# Designing a minibinder for a halobacterial output domain

A leucine sits on a helix of the halobacterial output domain-containing protein from Natronococcus pandeyae, offering a greasy side chain among acidic neighbors. Beside that helix runs a strand with backbone groups available for pairing.

The target sequence is: MMSVKLRETADNKWYFTITEPPPSIAVIEAIVFVSDQDSLDMEPLAEVIDPDAIDQLLCCDDTVMVSFSWQKHGVEISGSDEIVISKKEYDRSDPVSADEDVA

The starting 80-residue minibinder is: SEKYMKELYEKAKKFLSVQGVNLKNERVLEILVRLLISFARRFNEDPDEVLSKMKVIKEGNIISFKYDDIVLSLIEKEEN

The two are predicted to dock like this:
């Protein structure tokens, strides 16, 4: 049984409702669903953002929204209510300019 | 570490004051302190370095803290 339920998809976005706290677990399940990856192959969420901190903030204040990038997707979490995953295909294209000297 | 935490709170309060954030909102202060601890530890940076990279964005009653591509926002309510 998952901590999220897919509500809607549009273009490259997936909208989930969080059905089971905490939000940090729900985010992991959402990314696994969207990317169809084995969670064992994923960078730990803790290396991108402190999961205990965001759980504490999101669960106690429903006006809090957190946004970050993880596993080549944009992640937006609103309170303990909604997660929006967006596909990011331009990963790393801006920081590395080595391939751009051809133009 | 009670001394370290006391110093963190003082730094966060000064930062928020400079940004024009209402310091009566203890929730915002607590949020910033927790972000400082988290980011300092995981990015191997001093709290002062984290604050120097932290941006505050105010849009009406919405306060956002931005560090790199991480954004945390909340709605500033009255002093409760």
């Amino acid at each position: 049984m998952m901590s999220v339920k897919l509500r809607e998809t549009a273009d490259n976005k997936w909208y989930f409702t969080i059905t089971e706290p905490p939000p940090s677990i729900a985010v992991i399940e959402a990314i696994v669903f969207v990317s169809d990856q084995d969670s064992l192959d994923m960078e730990p969420l803790a290396e991108v953002i402190d999961p205990d901190a965001i759980d504490q903030l999101l669960c106690c204040d429903d006006t809090v929204m957190v946004s970050f990038s993880w596993q080549k997707h944009g992640v937006e979490i609103s309170g303990s209510d909604e997660i929006v995953i967006s596909k990011k295909e331009y990963d790393r294209s801006d920081p590395v300019s080595a391939d751009e000297d051809v133009a | 570490s009670e001394k370290y935490m006391k110093e963190l709170y003082e730094k966060a309060k000064k930062f928020l004051s400079v940004q024009g954030v209402n310091l009566k909102n203890e929730r915002v202060l607590e949020i910033l302190v927790r972000l400082l601890i988290s980011f300092a530890r995981r990015f191997n940076e001093d709290p002062d370095e984290v604050l120097s990279k932290m941006k505050v964005i105010k849009e009406g009653n919405i306060i956002s803290f931005k560090y790199d591509d991480i954004v945390l926002s909340l709605i500033e309510k009255e002093e409760n």

The binder's second helix lays I31 against that leucine, target L57, with R34 and S38 reaching target Q56 and D50. Its third strand pairs with the target's strand from T63 to S67. Every structure and outcome here comes from a prediction model, with no experimental check. Each candidate mutates the template, meaning the best binder so far, and is compared with it.

1. E30K changes a helix residue with no lasting target contact, and L72I changes a strand residue resting on target V64 and V66. Predicted affinity rises, and this becomes the template. K30 stays out of contact, I72 keeps only V66, and binder I70 now meets target I49. Branched isoleucine may suit the strand, or lysine the acidic target, but their effects cannot be separated.

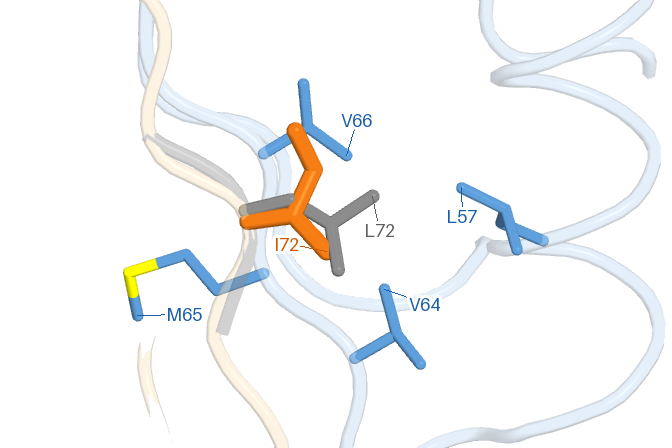
L72I beside target V64 and V66, with the old side chain gray, the new one orange and target residues blue. Only one of the repeated predictions is pictured each time, with dashes for its possible hydrogen bonds; the text goes by what most predictions agree on, which may be fewer bonds.

2. S73I alters a residue whose backbone pairs with target M65, while L74F enlarges one that grazes target T63 and V64. Predicted affinity falls sharply. I73 packs against M65 and F74 against target L57 and V64, but the binder shifts and its R27 loses target D61 and T63. The added bulk may push the helix out of place.

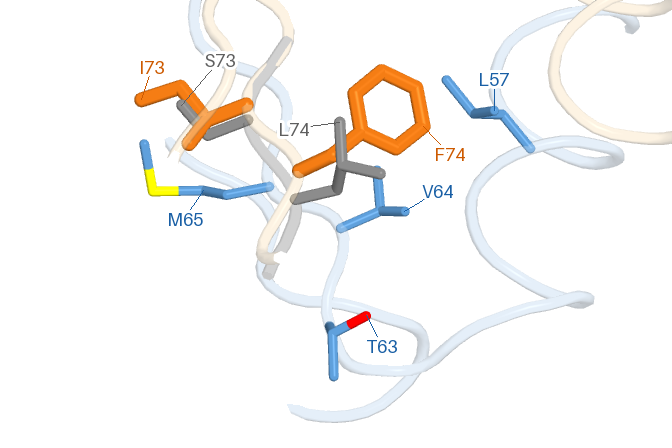
S73I and L74F with target L57, T63, V64 and M65.

3. L35 only brushes target L57, and S73 pairs with target M65. With L35I and S73N, predicted affinity drops a long way. I35 meets target A53 and N73 leans on M65, yet R27 again loses its polar partners and binder R34 leaves L57. Both new residues are less suited to their local backbone, which could contribute.

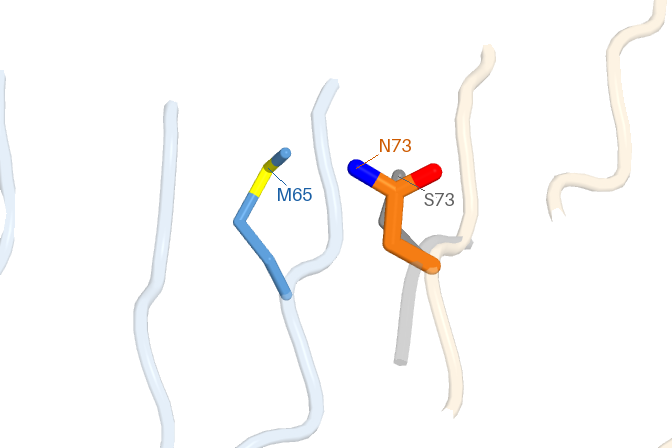
S73N next to target M65.

4. R34K replaces an arginine that hydrogen-bonds to target Q56 and lies on L57; I70Q replaces an isoleucine touching target I49. The result is a steep fall in predicted affinity. The binder docks differently, with K34 making no stable contact and Q70 just reaching target S69. Losing either arginine's reach or the hydrophobic contact could unseat it.

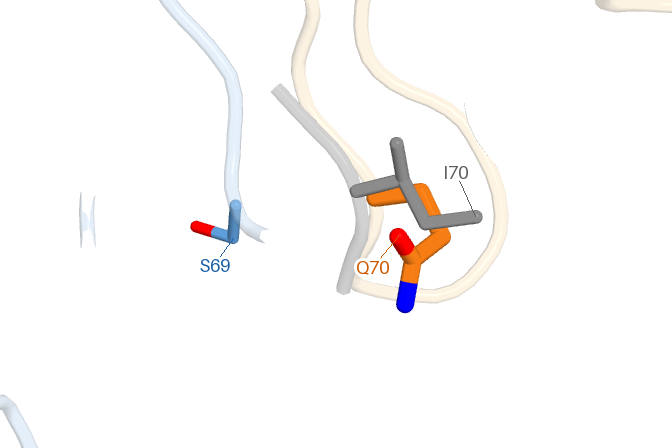
I70Q near target S69, with the old binder overlaid on the new pose.

5. I75S shrinks a residue that packs against and hydrogen-bonds to target T63, and K77I changes a loop residue with no regular partner. Predicted affinity holds about level, so the template stays. S75 retains both interactions and I77 finds none. The hydrogen bond uses the binder's backbone, which probably explains the tolerance.

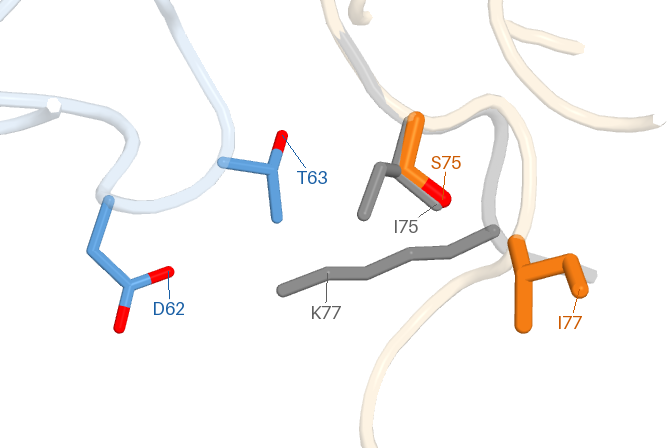
I75S and K77I with target D62 and T63.

6. V28I enlarges a helix residue that makes no consistent contact, while I31A trims the one on target L57. Predicted affinity rises, and both mutations are kept. In a shifted pose, I28 covers target L57 and C60, and A31 meets Q56 and L57. Binder L32 also reaches L57, R34 gains a salt bridge to target D50, and R27 trades target D61 and T63 for Q56. A smaller residue at 31 plausibly lets its neighbors close around the leucine.

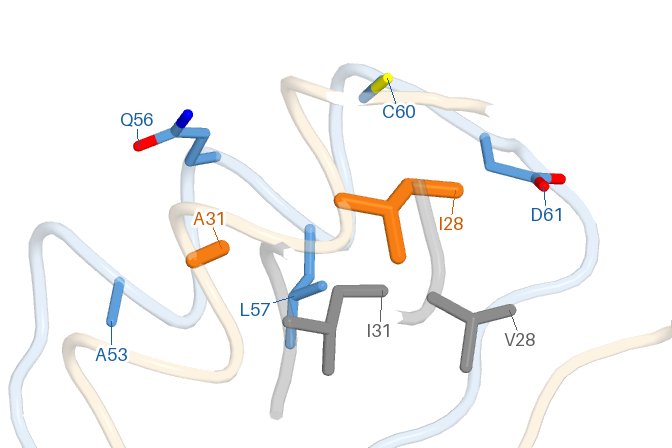
V28I and I31A around target Q56, L57 and C60, with the old binder overlaid on the new pose.

7. Next come A31G, at the contact with target Q56 and L57, and V71T, where the backbone pairs with target S67. Predicted affinity falls. T71 still pairs, but G31 hardly reaches the target, and R34 loses its salt bridges to target D50 and D52. Glycine likely gives up both useful packing and helix stability.

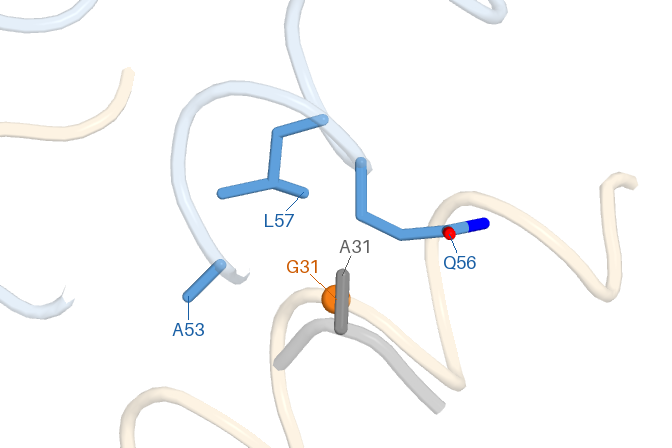
A31G facing target A53, Q56 and L57.

8. L35W replaces a leucine now resting on target I49 and A53, and D69S removes an aspartate hydrogen-bonded to target S69. Down goes predicted affinity, by a wide margin. W35 keeps only A53, the new serine loses the hydrogen bond, and I28 comes off target L57. Tryptophan may be too large to fit between the helices.

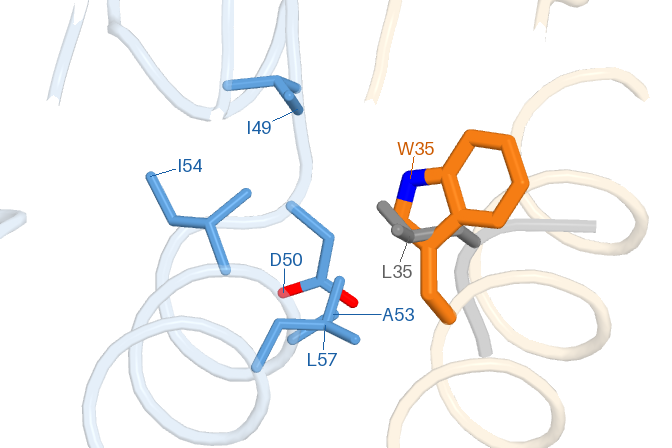
L35W among target I49, A53 and L57.

9. R34 forms salt bridges with target D50 and D52, and K77 now forms one with target D61. R34E and K77L together lower predicted affinity. E34 merely skims target D50 and A53, while L77 has no steady partner. The likely cost is lost charge pairing, with an acid now facing acids.

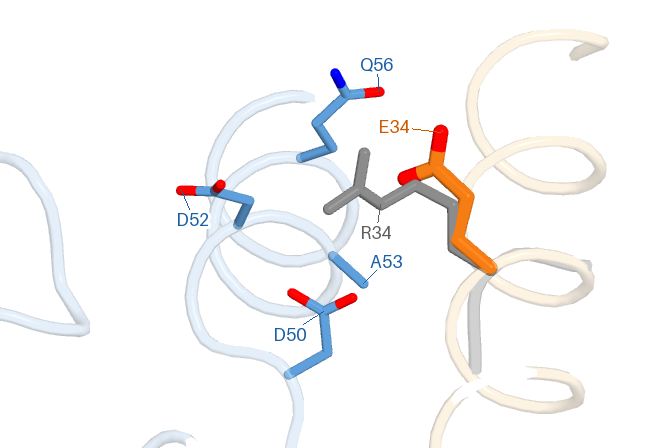
R34E opposite target D50 and D52.

10. K30G removes a side chain that brushes target Q56, and L74M swaps one in light contact with target T63 and V64. Predicted affinity rises, giving a new template. G30 makes no lasting contact, while M74 settles against V64. Flexible methionine may fit this spot better, though the glycine could also contribute.

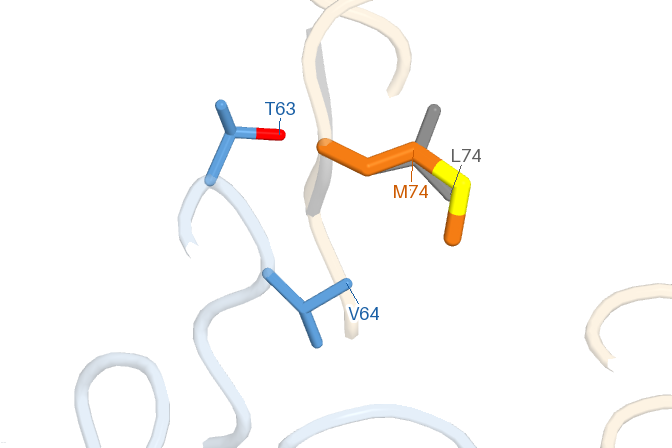
L74M beside target T63 and V64.

11. D69Q changes the hydrogen-bond partner of target S69, and S73Y puts a ring on the residue paired with target M65. This candidate falls in predicted affinity. Q69 touches target F68 and S69 and bonds to the latter's backbone, and Y73 packs on M65, while R34 leaves target A53. The largely added contacts do not explain the decline.

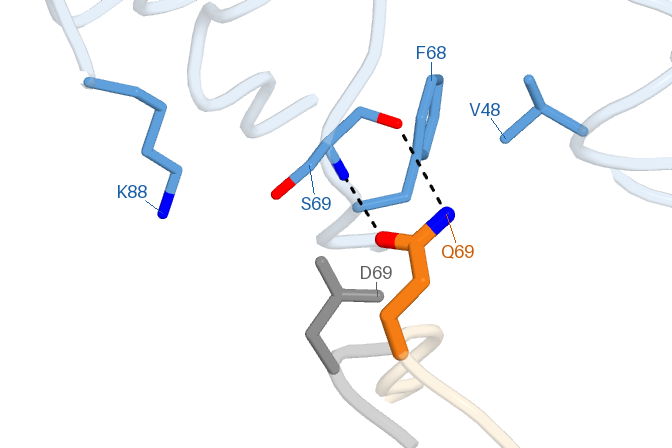
D69Q near target F68 and S69.

12. L35F enlarges the leucine on target I49 and A53, alongside S73N at the pairing with target M65. Predicted affinity falls heavily. N73 still pairs and F35 adds target L57, but R27 and A31 lose their holds on target Q56, and I28 leaves C60. The ring may lever the helix away, although S73N also appeared in candidate 3 and could be responsible.

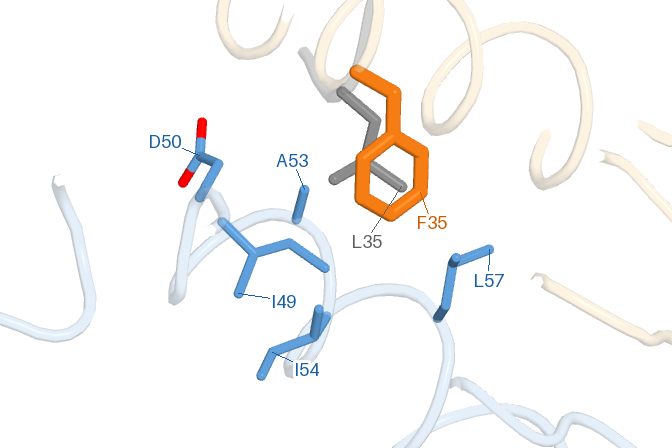
L35F among target I49, A53 and L57.

13. R27 lies on target C60 and bonds through its backbone to Q56, while D69 bonds to target S69. R27Y with D69P brings predicted affinity down. Y27 preserves the backbone bond but loses C60, and P69 only grazes the target strand. Proline has no polar side chain to replace the aspartate, so either loss could matter.

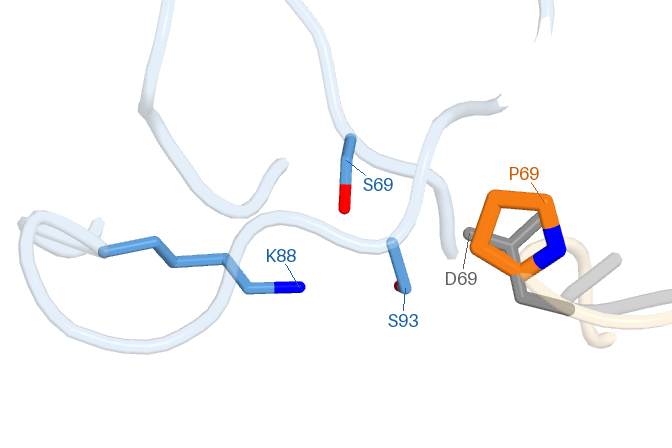
D69P near target S69 and K88.

14. S38A removes a hydroxyl bonded to the backbone of target D50, and I70L reshapes a residue lightly touching target V48, I49, S67 and F68. A large fall in predicted affinity follows. A38 rests on D50 and L70 on I49, but the pose moves and I28 loses target L57 and C60. The serine's bond, or isoleucine's shape, may help hold the binder in register.

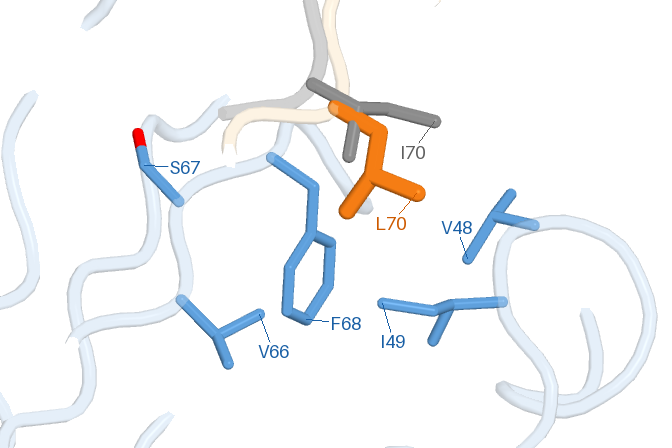
I70L among target V48, I49, S67 and F68.

15. I70Y puts a ring at that same lightly touching position, and M74L returns leucine to the contact with target V64. Predicted affinity ends up far lower. Y70 packs against target V48, I49 and F68 and bonds to the V48 backbone, while L74 keeps V64. However, L32 leaves target L57 and I75 loses its bond to target T63, suggesting that tyrosine gains contacts at the expense of the overall fit.

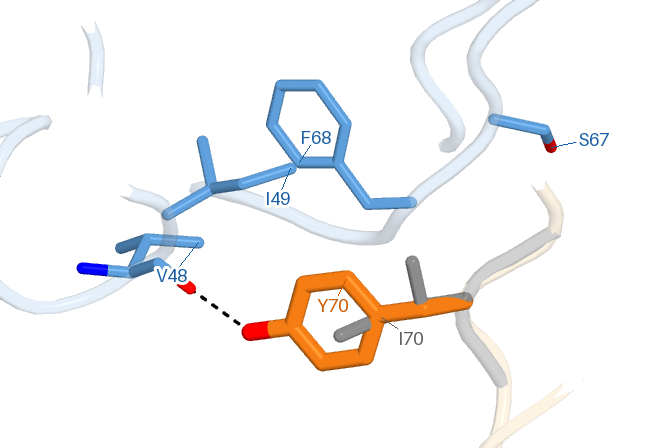
I70Y with target V48, I49 and F68.

16. Q19K changes a first-helix residue with no persistent contact, and V71T revisits the pairing with target S67. Predicted affinity is essentially unchanged, and neither is adopted. K19 remains unengaged and T71 keeps the pairing. This tolerance points to A31G as the likelier cause of the fall in candidate 7.

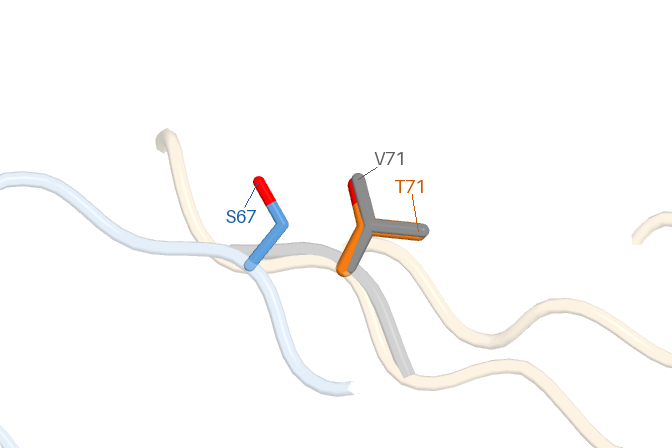
V71T across from target S67.

17. N25M alters a loop residue that skims target C60, and L32T shortens one packed against target L57. Predicted affinity plunges. Neither new residue holds a contact, and R27, I28 and S38 all lose interactions. Small, polar threonine probably leaves a gap beside L57, though the loop mutation may share the blame.

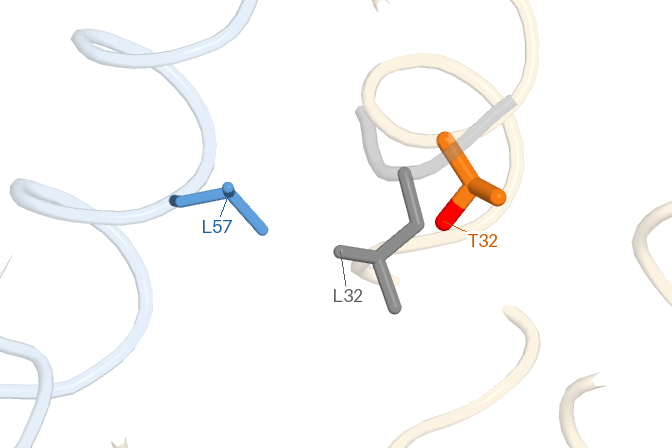
L32T near target L57.

18. R42 rests on target V48 and bonds to its backbone, and I75 holds target T63. With R42M and I75N, predicted affinity falls. N75 keeps its interactions, but M42 retains only the packing, and binder S38 and K77 lose their polar links. Since position 75 accepted serine earlier, the missing arginine bond is the likelier cause.

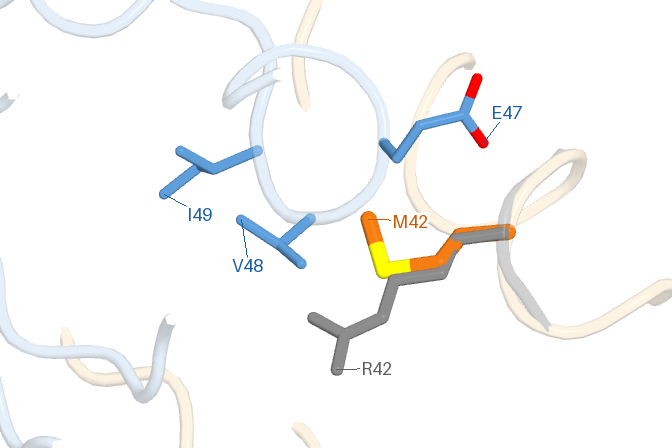
R42M beside target E47, V48 and I49.

The best design is candidate 10, which carries V28I, E30G, I31A, L72I and L74M relative to the start. Its predicted affinity is far higher, and its interface is modelled with confidence.

Its sequence is: SEKYMKELYEKAKKFLSVQGVNLKNERILGALVRLLISFARRFNEDPDEVLSKMKVIKEGNIISFKYDDIVISMIEKEEN

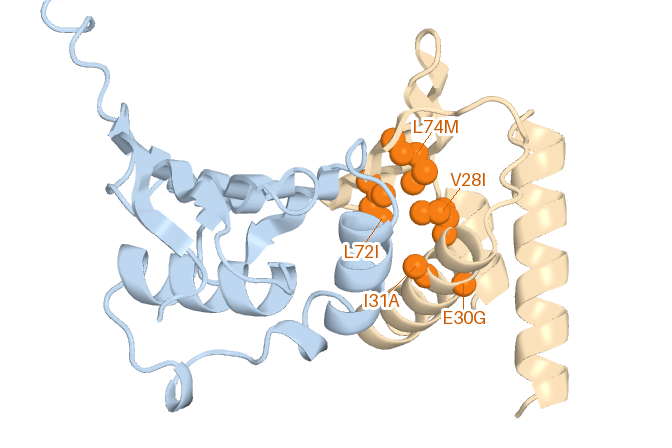
The final complex, with the target pale blue, the binder pale orange and side chains that differ from the start as orange spheres.

The predictions favor a binder helix fitted around target L57, with hydrophobic I28 and L32 flanking a small alanine at 31, and L35 on target I49 and A53. Polar contacts border that patch: R34 pairs with target D50 and D52, while S38 and R42 bond to the target backbone at D50 and V48. Binder R27 adds a hold on target Q56 and C60.

Along the strand, they favor backbone pairing through binder positions 71, 73 and 75, with I72 on target V66, M74 on target V64 and D69 bonded to target S69. Positions 71 and 75 appear to accept small polar residues. Because mutations came in pairs, the warnings are inferences: avoid glycine at 31, threonine at 32, an acid at 34, rings at 35 or 74, larger residues at 73, and replacing I70. Extra local contacts repeatedly accompany lower predicted affinity when the helix loses its seat around target Q56, L57 and C60.